# Editing a minibinder against UPF0235 protein B5M54_01280

The target was UPF0235 protein B5M54_01280, from unclassified Candidatus Aminicenantes.

Target sequence: MGLNNRQKQKTFSPSGPKLIRVKVIPRSKNPGVSQQDDGLIVVRVKSPPHQGQANKEMLARLASHLQQPRSHLQIKQGHNSRIKMIAVKGLSGSKGNRHRG

Starting binder sequence: SKRVRRIFNELFETFANIVYLLYYKDDDKALNRFNRRFKKLLRKLSKKERRRFKKAQYKEIEENFKGEMARELKLFLEAIIEEVEEQEAEEAAQ

A model of the two together, with the target as the first chain:
Amino acid sequence: MGLNNRQKQKTFSPSGPKLIRVKVIPRSKNPGVSQQDDGLIVVRVKSPPHQGQANKEMLARLASHLQQPRSHLQIKQGHNSRIKMIAVKGLSGSKGNRHRG
Amino acid sequence: SKRVRRIFNELFETFANIVYLLYYKDDDKALNRFNRRFKKLLRKLSKKERRRFKKAQYKEIEENFKGEMARELKLFLEAIIEEVEEQEAEEAAQ
């Protein structure tokens, strides 16, 4: 009921960014990026969880793992949460589907 | 109740704006405002009421979107609810 008519026009596939789910583990002795069977990406970072330090390191490590520039990644939800939703440009969306109305 | 029904309606509306901002307009400032509003509305509900809302929102997502986008939106909804519940658990542990 909450989706309005402009969202319902989305029967076509939009060309927007890909959203991925990421778990951040701060203060890790073994920094790195891994992917679990369910598609969850786990990013272990050295940085403490304060002042956005863990997020900055997470974005850098994730960008390297995905072979994308850091500017292609953006936190869309969960800035202060262990679980984050990250928008990624240039990933799997290279079909050029900007609009297919 | 009327209060819960009104909160659900506001959540549906707010989520619809979030969907638009995730896929069709890159406006992080607006997205952050709608994310904050969504979380404030969720905090007005019990855990049981949030489960009812989540089921209803999943149904709307499944009816209006396909494939990867539907999956991504469900994950987004799960993540934002989890953040609220993490924060509440942390507050309760004080």
């Amino acid at each position: 009921m909450g989706l309005n008519n402009r969202q319902k026009q989305k029967t076509f596939s939009p060309s927007g960014p890909k959203l991925i789910r990421v778990k951040v583990i701060p203060r890790s002795k073994n920094p790195g990026v891994s992917q679990q069977d369910d598609g969850l990406i786990v990013v272990r970072v050295k940085s403490p969880p304060h002042q956005g330090q863990a997020n900055k390191e997470m974005l850098a490590r994730l960008a390297s793992h995905l072979q994308q520039p850091r500017s292609h990644l953006q936190i869309k939800q969960g800035h202060n949460s262990r679980i984050k939703m990250i928008a990624v440009k240039g990933l799997s969306g290279s079909k050029g589907n900007r609009h297919r109305g | 109740s009327k209060r819960v029904r009104r909160i659900f309606n506001e959540l549906f509306e707010t989520f619809a704006n979030i969907v638009y901002l995730l896929y069709y307009k890159d406006d992080d400032k607006a997205l952050n405002r709608f994310n904050r509003r969504f979380k404030k509305l969720l905090r007005k509900l019990s855990k049981k009421e949030r489960r009812r809302f989540k089921k209803a929102q999943y149904k709307e997502i499944e009816e209006n979107f396909k494939g990867e986008m539907a999956r991504e939106l469900k994950l987004f909804l799960e993540a934002i609810i989890e953040e609220v519940e993490e924060q509440e658990a942390e507050e309760a542990a004080q």

Every structure and outcome here was computed, with a prediction model's assessment of the interface standing in for any laboratory measurement.

## Candidate 1: F to V at position 76

Changing F to V at position 76, in the binder's fourth helix, was predicted to be strongly deleterious. The phenylalanine had lain against target K76, Q77 and M85, and with valine the model could not place the binder reliably. A short, branched side chain probably could not span the surface that the ring had covered. The starting design remained the baseline.

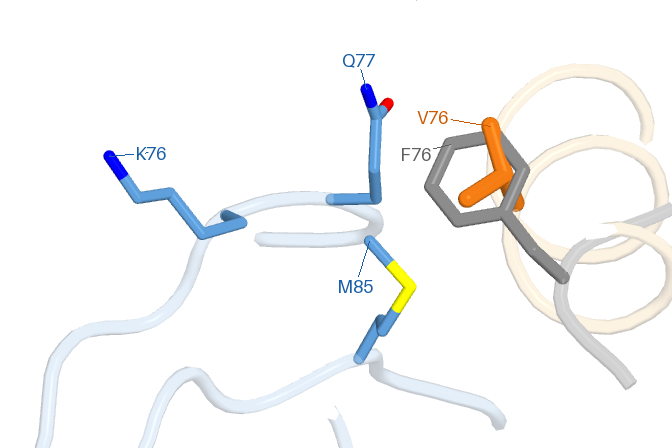
The F to V edit at position 76 beside target K76, Q77 and M85, with the old side chain in gray, the new one in orange and target residues in blue. The close-ups each come from a single predicted structure, whose polar contacts are dashed; the text follows the consensus of the predictions, so the two can differ.

## Candidate 2: F to N at position 12

The edit of F to N at position 12, in the first helix, was predicted to be neutral. The ring had rested on target G2, whereas asparagine made no lasting contact. Touching a glycine near the end of the target chain apparently contributed little. The baseline kept F12.

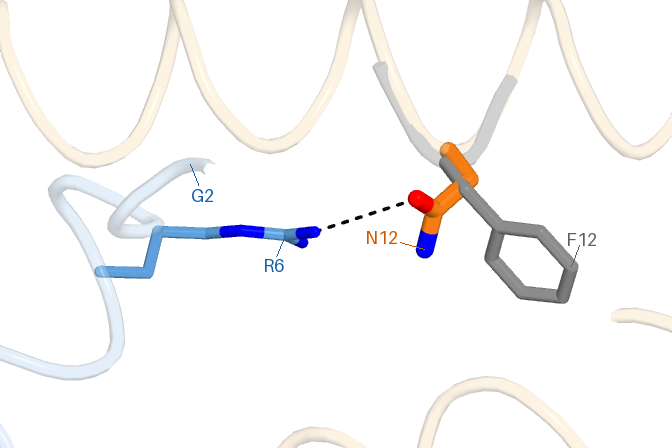
Position 12 changed from F to N, shown with target G2 and R6.

## Candidate 3: I to A at position 80

With I to A at position 80, predicted affinity fell sharply. This fourth-helix isoleucine had packed against target Q77, and the alanine variant had no dependable binding mode. Glutamine has a nonpolar stem beneath its amide, which a lone methyl group may have been too short to reach. The edit was discarded.

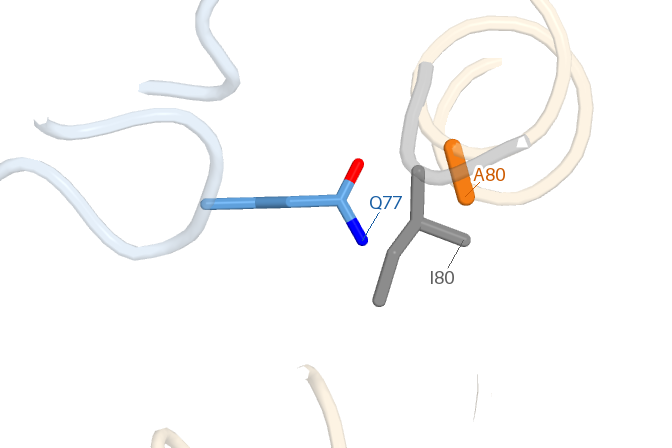
The I to A edit at position 80 next to target Q77.

## Candidate 4: E to Q at position 83

The edit of E to Q at position 83, also in the fourth helix, was predicted to impair binding severely. Glutamate had formed a hydrogen bond with target Q77 and leaned on target S81; with glutamine, the arrangement of the complex became uncertain. The two side chains have similar shapes, so the negative charge, or the carboxylate's greater capacity to accept hydrogen bonds, probably mattered. E83 stayed in the binder.

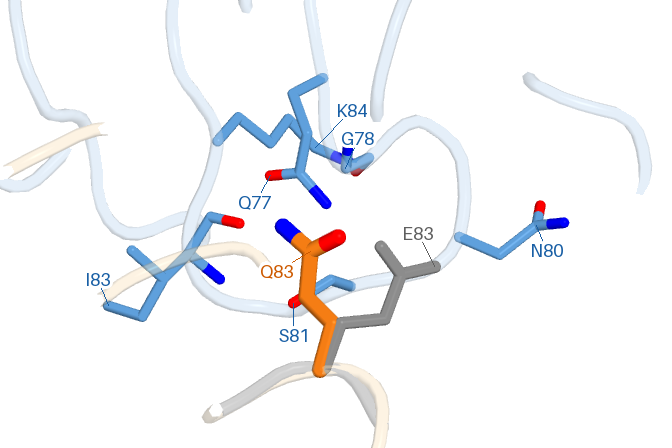
The E to Q edit at position 83, overlaid on the baseline's pose near target Q77, G78 and S81.

## Candidate 5: Y to F at position 23

After Y to F at position 23, in the first helix, the modelled interface deteriorated greatly. Tyrosine had packed against target L19, and the variant could not be docked with confidence. The edit removed only a hydroxyl, which had no identified hydrogen bond to the target, so the contacts did not explain the loss. The baseline was unchanged.

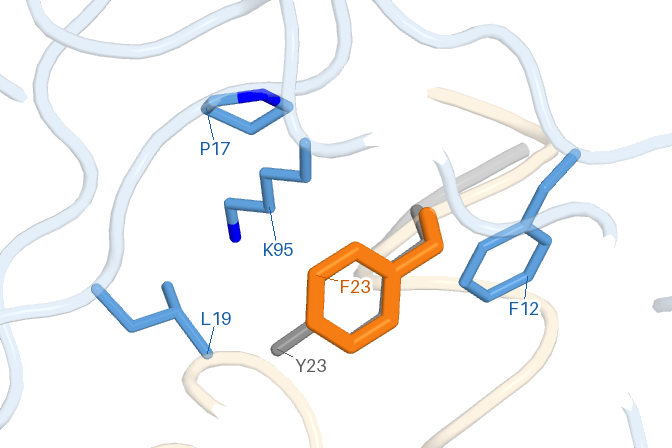
Binder position 23 changed from Y to F, among target F12, P17, L19 and K95.

## Candidate 6: L to W at position 75

Replacing L with W at position 75, in the fourth helix, was predicted to be beneficial. Both side chains packed against target R21 and M85, so the difference presumably lay in how well they covered them. A broad indole ring can lie along an arginine, attract its positive charge and also make close contact with methionine. This candidate became the baseline.

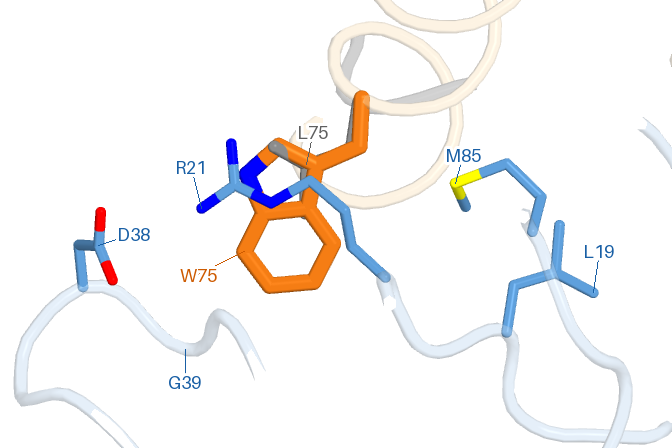
The L to W edit at position 75, with target L19, R21, D38 and M85.

## Candidate 7: N to D at position 35

The edit of N to D at position 35, in the second helix, was far inferior by the score. Asparagine had hydrogen-bonded to the backbone of target K76, and the aspartate variant settled into no trustworthy pose. An amide can donate a hydrogen bond to a backbone carbonyl, while a charged aspartate cannot. If that was the interaction here, the edit left two acceptors facing each other. The binder retained N35.

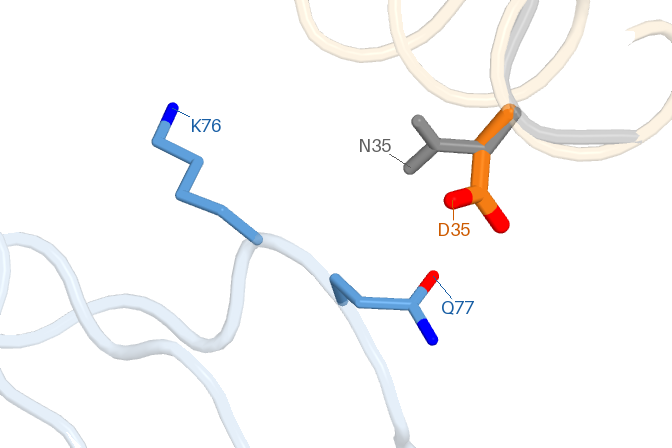
The N to D edit at position 35, superimposed on the baseline's pose beside target K76 and Q77.

## Candidate 8: I to L at position 80

Predicted affinity rose with I to L at position 80. Leucine packed against target Q77, just as isoleucine had. It retained the bulk that alanine had lacked, but branched farther from the backbone, which may have fitted the glutamine better and generally suits a helix. The new baseline carried both W75 and L80.

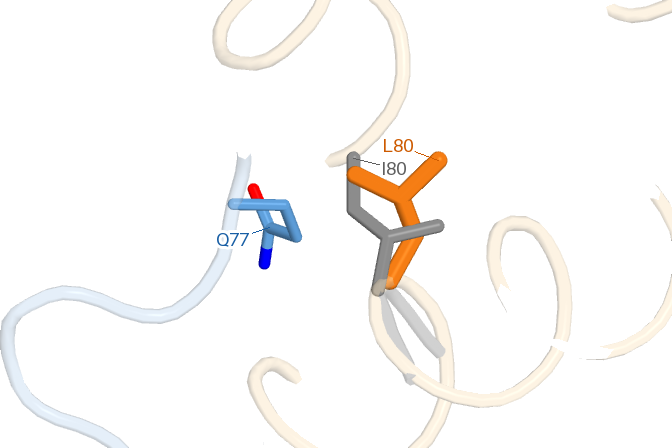
Position 80 changed from I to L, alongside target Q77.

## Candidate 9: W to L at position 75

Reverting W to L at position 75 was predicted to be highly deleterious. Leucine still touched target R21 and M85, and new contacts appeared elsewhere, between binder A16 and target G2 and between binder V19 and target L3. These did not compensate, which supported the idea that the larger ring was valuable even with L80 present. Tryptophan was kept.

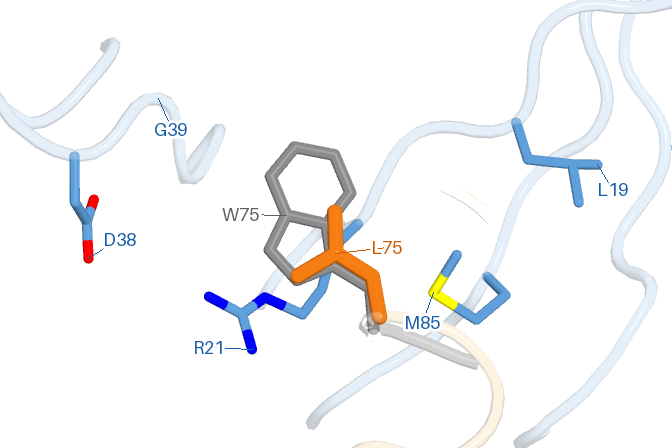
The W to L edit at position 75, surrounded by target L19, R21, D38 and M85.

## Candidate 10: F to Q at position 76

With F to Q at position 76, predicted affinity dropped steeply. In place of the ring's packing against target K76, Q77 and M85, the model offered no credible arrangement of the two chains. Glutamine is longer than valine but polar and flexible. Taken together, the two substitutions suggested that this site needed a broad nonpolar face. The baseline held on to F76.

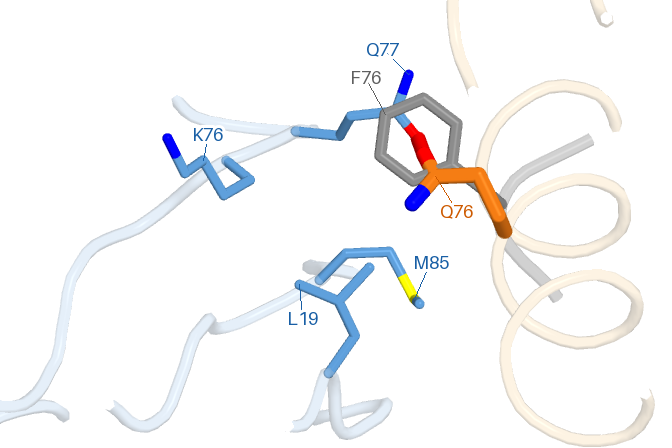
Binder position 76 changed from F to Q, near target L19, K76, Q77 and M85.

## Candidate 11: V to P at position 19

The edit of V to P at position 19 was predicted to impair binding greatly. Valine had no persistent contact with the target in the baseline, yet proline left the binder's placement unresolved. Proline lacks the backbone hydrogen that helical bonding requires, so it may have distorted the first helix, where binder L22 and Y23 had met target L19 in the starting design. The edit was dropped.

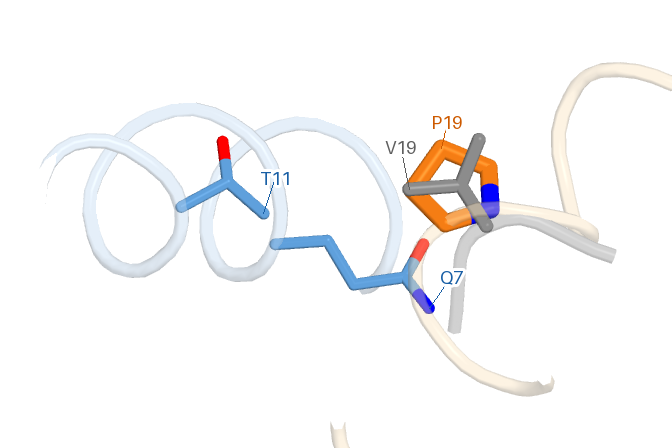
The V to P edit at binder position 19, shown with target Q7 and T11.

## Candidate 12: E to I at position 82

The modelled interface improved with E to I at position 82, in the fourth helix. Glutamate had formed a salt bridge with target R82 in the starting design, but in the current baseline it only grazed target I83. Isoleucine packed against that residue, plausibly because one hydrocarbon side chain suited another better than a charged group did. Binder Y20 also gained packing against target R6, and binder E86 against target S81. The baseline now included I82 along with W75 and L80.

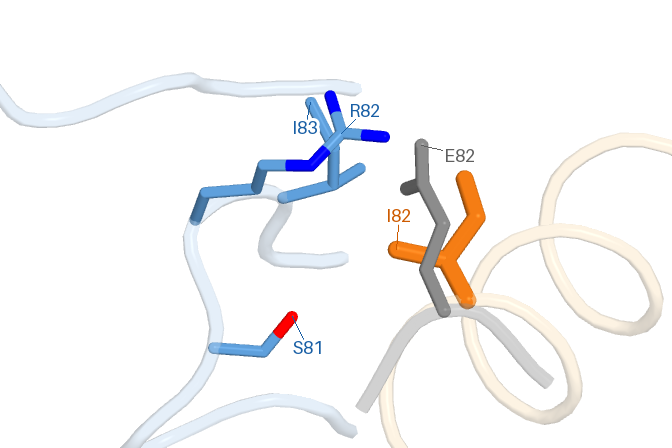
The E to I edit at binder position 82, facing target S81, R82 and I83.

## Candidate 13: A to G at position 16

Predicted affinity was essentially unchanged by A to G at position 16, in the first helix. Alanine's methyl group had touched target L3, and glycine lost that contact. As at binder position 12, a contact with the very beginning of the target chain seemed dispensable. Alanine stayed in the baseline.

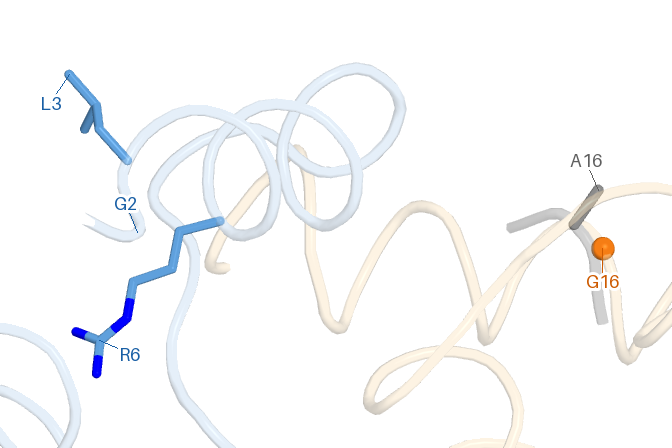
Position 16 changed from A to G, near target G2, L3 and R6.

## Candidate 14: A to N at position 79

The edit of A to N at position 79, in the fourth helix, was much inferior by the score. Alanine had simply packed against target M85. Asparagine kept that contact, packed against target R21 and formed hydrogen bonds with target R21 and Q77, while its backbone also bonded to Q77.

Elsewhere, however, binder K39 lost its hydrogen bond to target Q77, binder I82 came away from target I83, and binder E83 no longer packed against target S81. The larger, polar side chain probably displaced a closely fitted helix, so its new bonds came at the expense of the surrounding contacts. The edit was not carried forward.

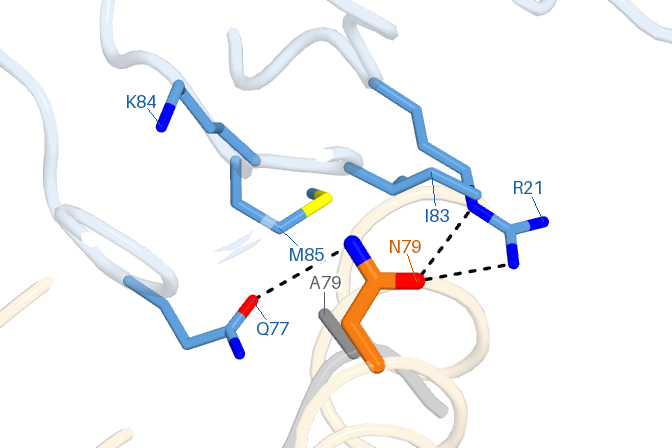
The A to N edit at position 79, among target R21, Q77, I83 and M85.

## Candidate 15: L to N at position 31

Changing L to N at position 31, in the second helix, was predicted to be deleterious. Leucine had packed against target K76, whereas asparagine hydrogen-bonded to that residue's backbone. Binder D26 also gained a salt bridge with target K89. Nonpolar contact with the lysine's long stem was apparently worth more than these polar additions, and the baseline kept leucine.

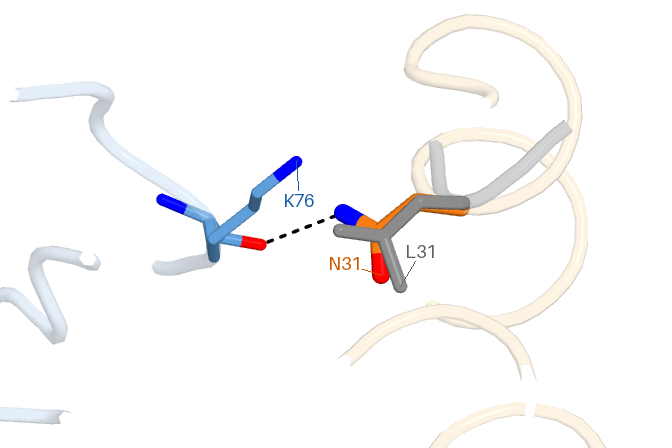
Position 31 changed from L to N, beside target K76.

## Candidate 16: W to M at position 75

Predicted affinity fell with W to M at position 75. Methionine preserved the packing against target R21 and M85, and binder Y24 gained a hydrogen bond to the backbone of target K10. Like leucine, methionine reached the same partners without matching tryptophan, which pointed to the value of a wide aromatic surface. W75 remained.

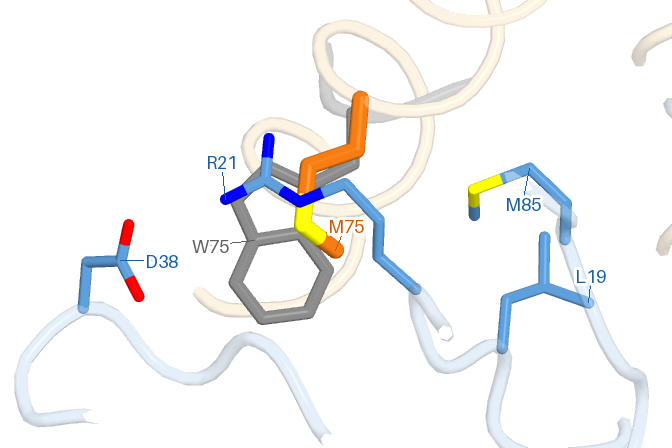
The W to M edit at position 75, drawn with target L19, R21, D38 and M85.

## Candidate 17: Y to D at position 20

With Y to D at position 20, in the first helix, the modelled interface deteriorated markedly. Tyrosine had packed against target R6, but aspartate made no stable contact despite its complementary charge. Binder D26 and D28 lost their salt bridges with target K76, and binder K39 lost its hydrogen bond to target Q77, although the backbone of binder A79 gained one to that glutamine. Such scattered changes suggested that the binder had shifted, perhaps because the ring had helped to hold it in position. The edit was set aside.

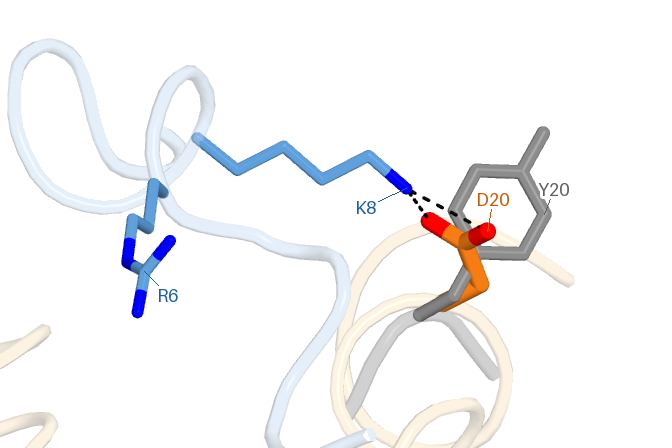
The Y to D edit at position 20, near target R6 and K8.

## Candidate 18: E to F at position 72

The edit of E to F at position 72, in the fourth helix, was predicted to be strongly deleterious. Glutamate had packed against target L19 and hydrogen-bonded to its backbone, and with phenylalanine no convincing complex emerged. The ring could not replace that bond and may also have crowded the target strand. The baseline stood.

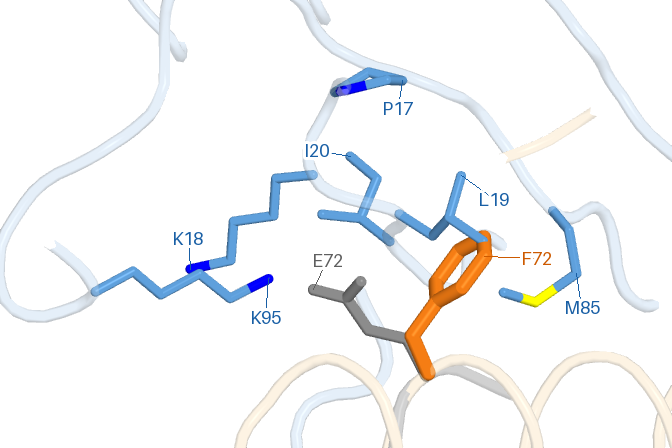
The E to F edit at position 72, laid onto the baseline's pose near target K18, L19, I20 and M85.

## What the predictions favor for this target

The best design was candidate 12, which combined L to W at position 75, I to L at position 80 and E to I at position 82. It was far superior to the starting design by the score, and its interface was predicted with confidence.

Final binder sequence: SKRVRRIFNELFETFANIVYLLYYKDDDKALNRFNRRFKKLLRKLSKKERRRFKKAQYKEIEENFKGEMARELKWFLEALIIEVEEQEAEEAAQ

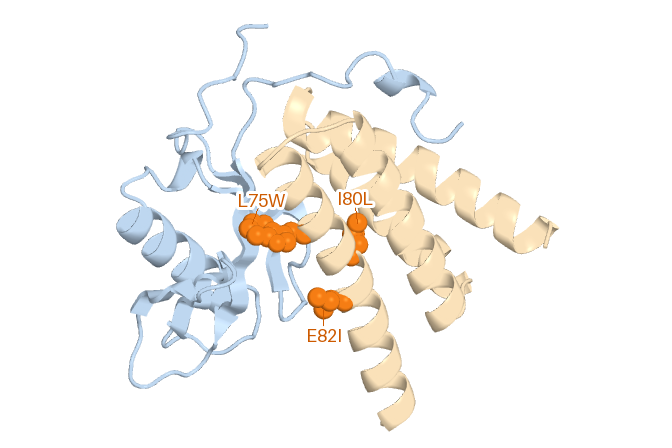
The whole final complex, with the target in pale blue, the binder in pale orange and the side chains that differ from the start as orange spheres.

The predictions placed much of the interface on the binder's fourth helix. They favored a large aromatic at position 75 against target R21 and M85, phenylalanine at 76 against target K76, Q77 and M85, and a small alanine at 79 against target M85. Leucine was preferred at 80 beside target Q77, and isoleucine at 82 beside target I83. Binder L31 added packing against target K76, while in the first helix the tyrosines at 20 and 23 were favored against target R6 and L19.

Around this packing, the model preferred specific polar groups: glutamate at 72 for the backbone of target L19, asparagine at 35 for the backbone of target K76, and glutamate at 83 for target Q77. Binder D26 and D28 paired with target K76, and binder E86 with target R82, although those positions were never edited. Binder positions 12 and 16 each tolerated the loss of a contact.

The predictions argued against shrinking the side chains at 75, 76 and 80, putting polar ones at 31, 76 or 79, and introducing proline within the first helix. They also disfavored aspartate at 20 and 35, despite the basic target residues nearby, and even the conservative replacements tried at 23 and 83. Above all, they favored close packing, and new hydrogen bonds did not make up for disturbing it.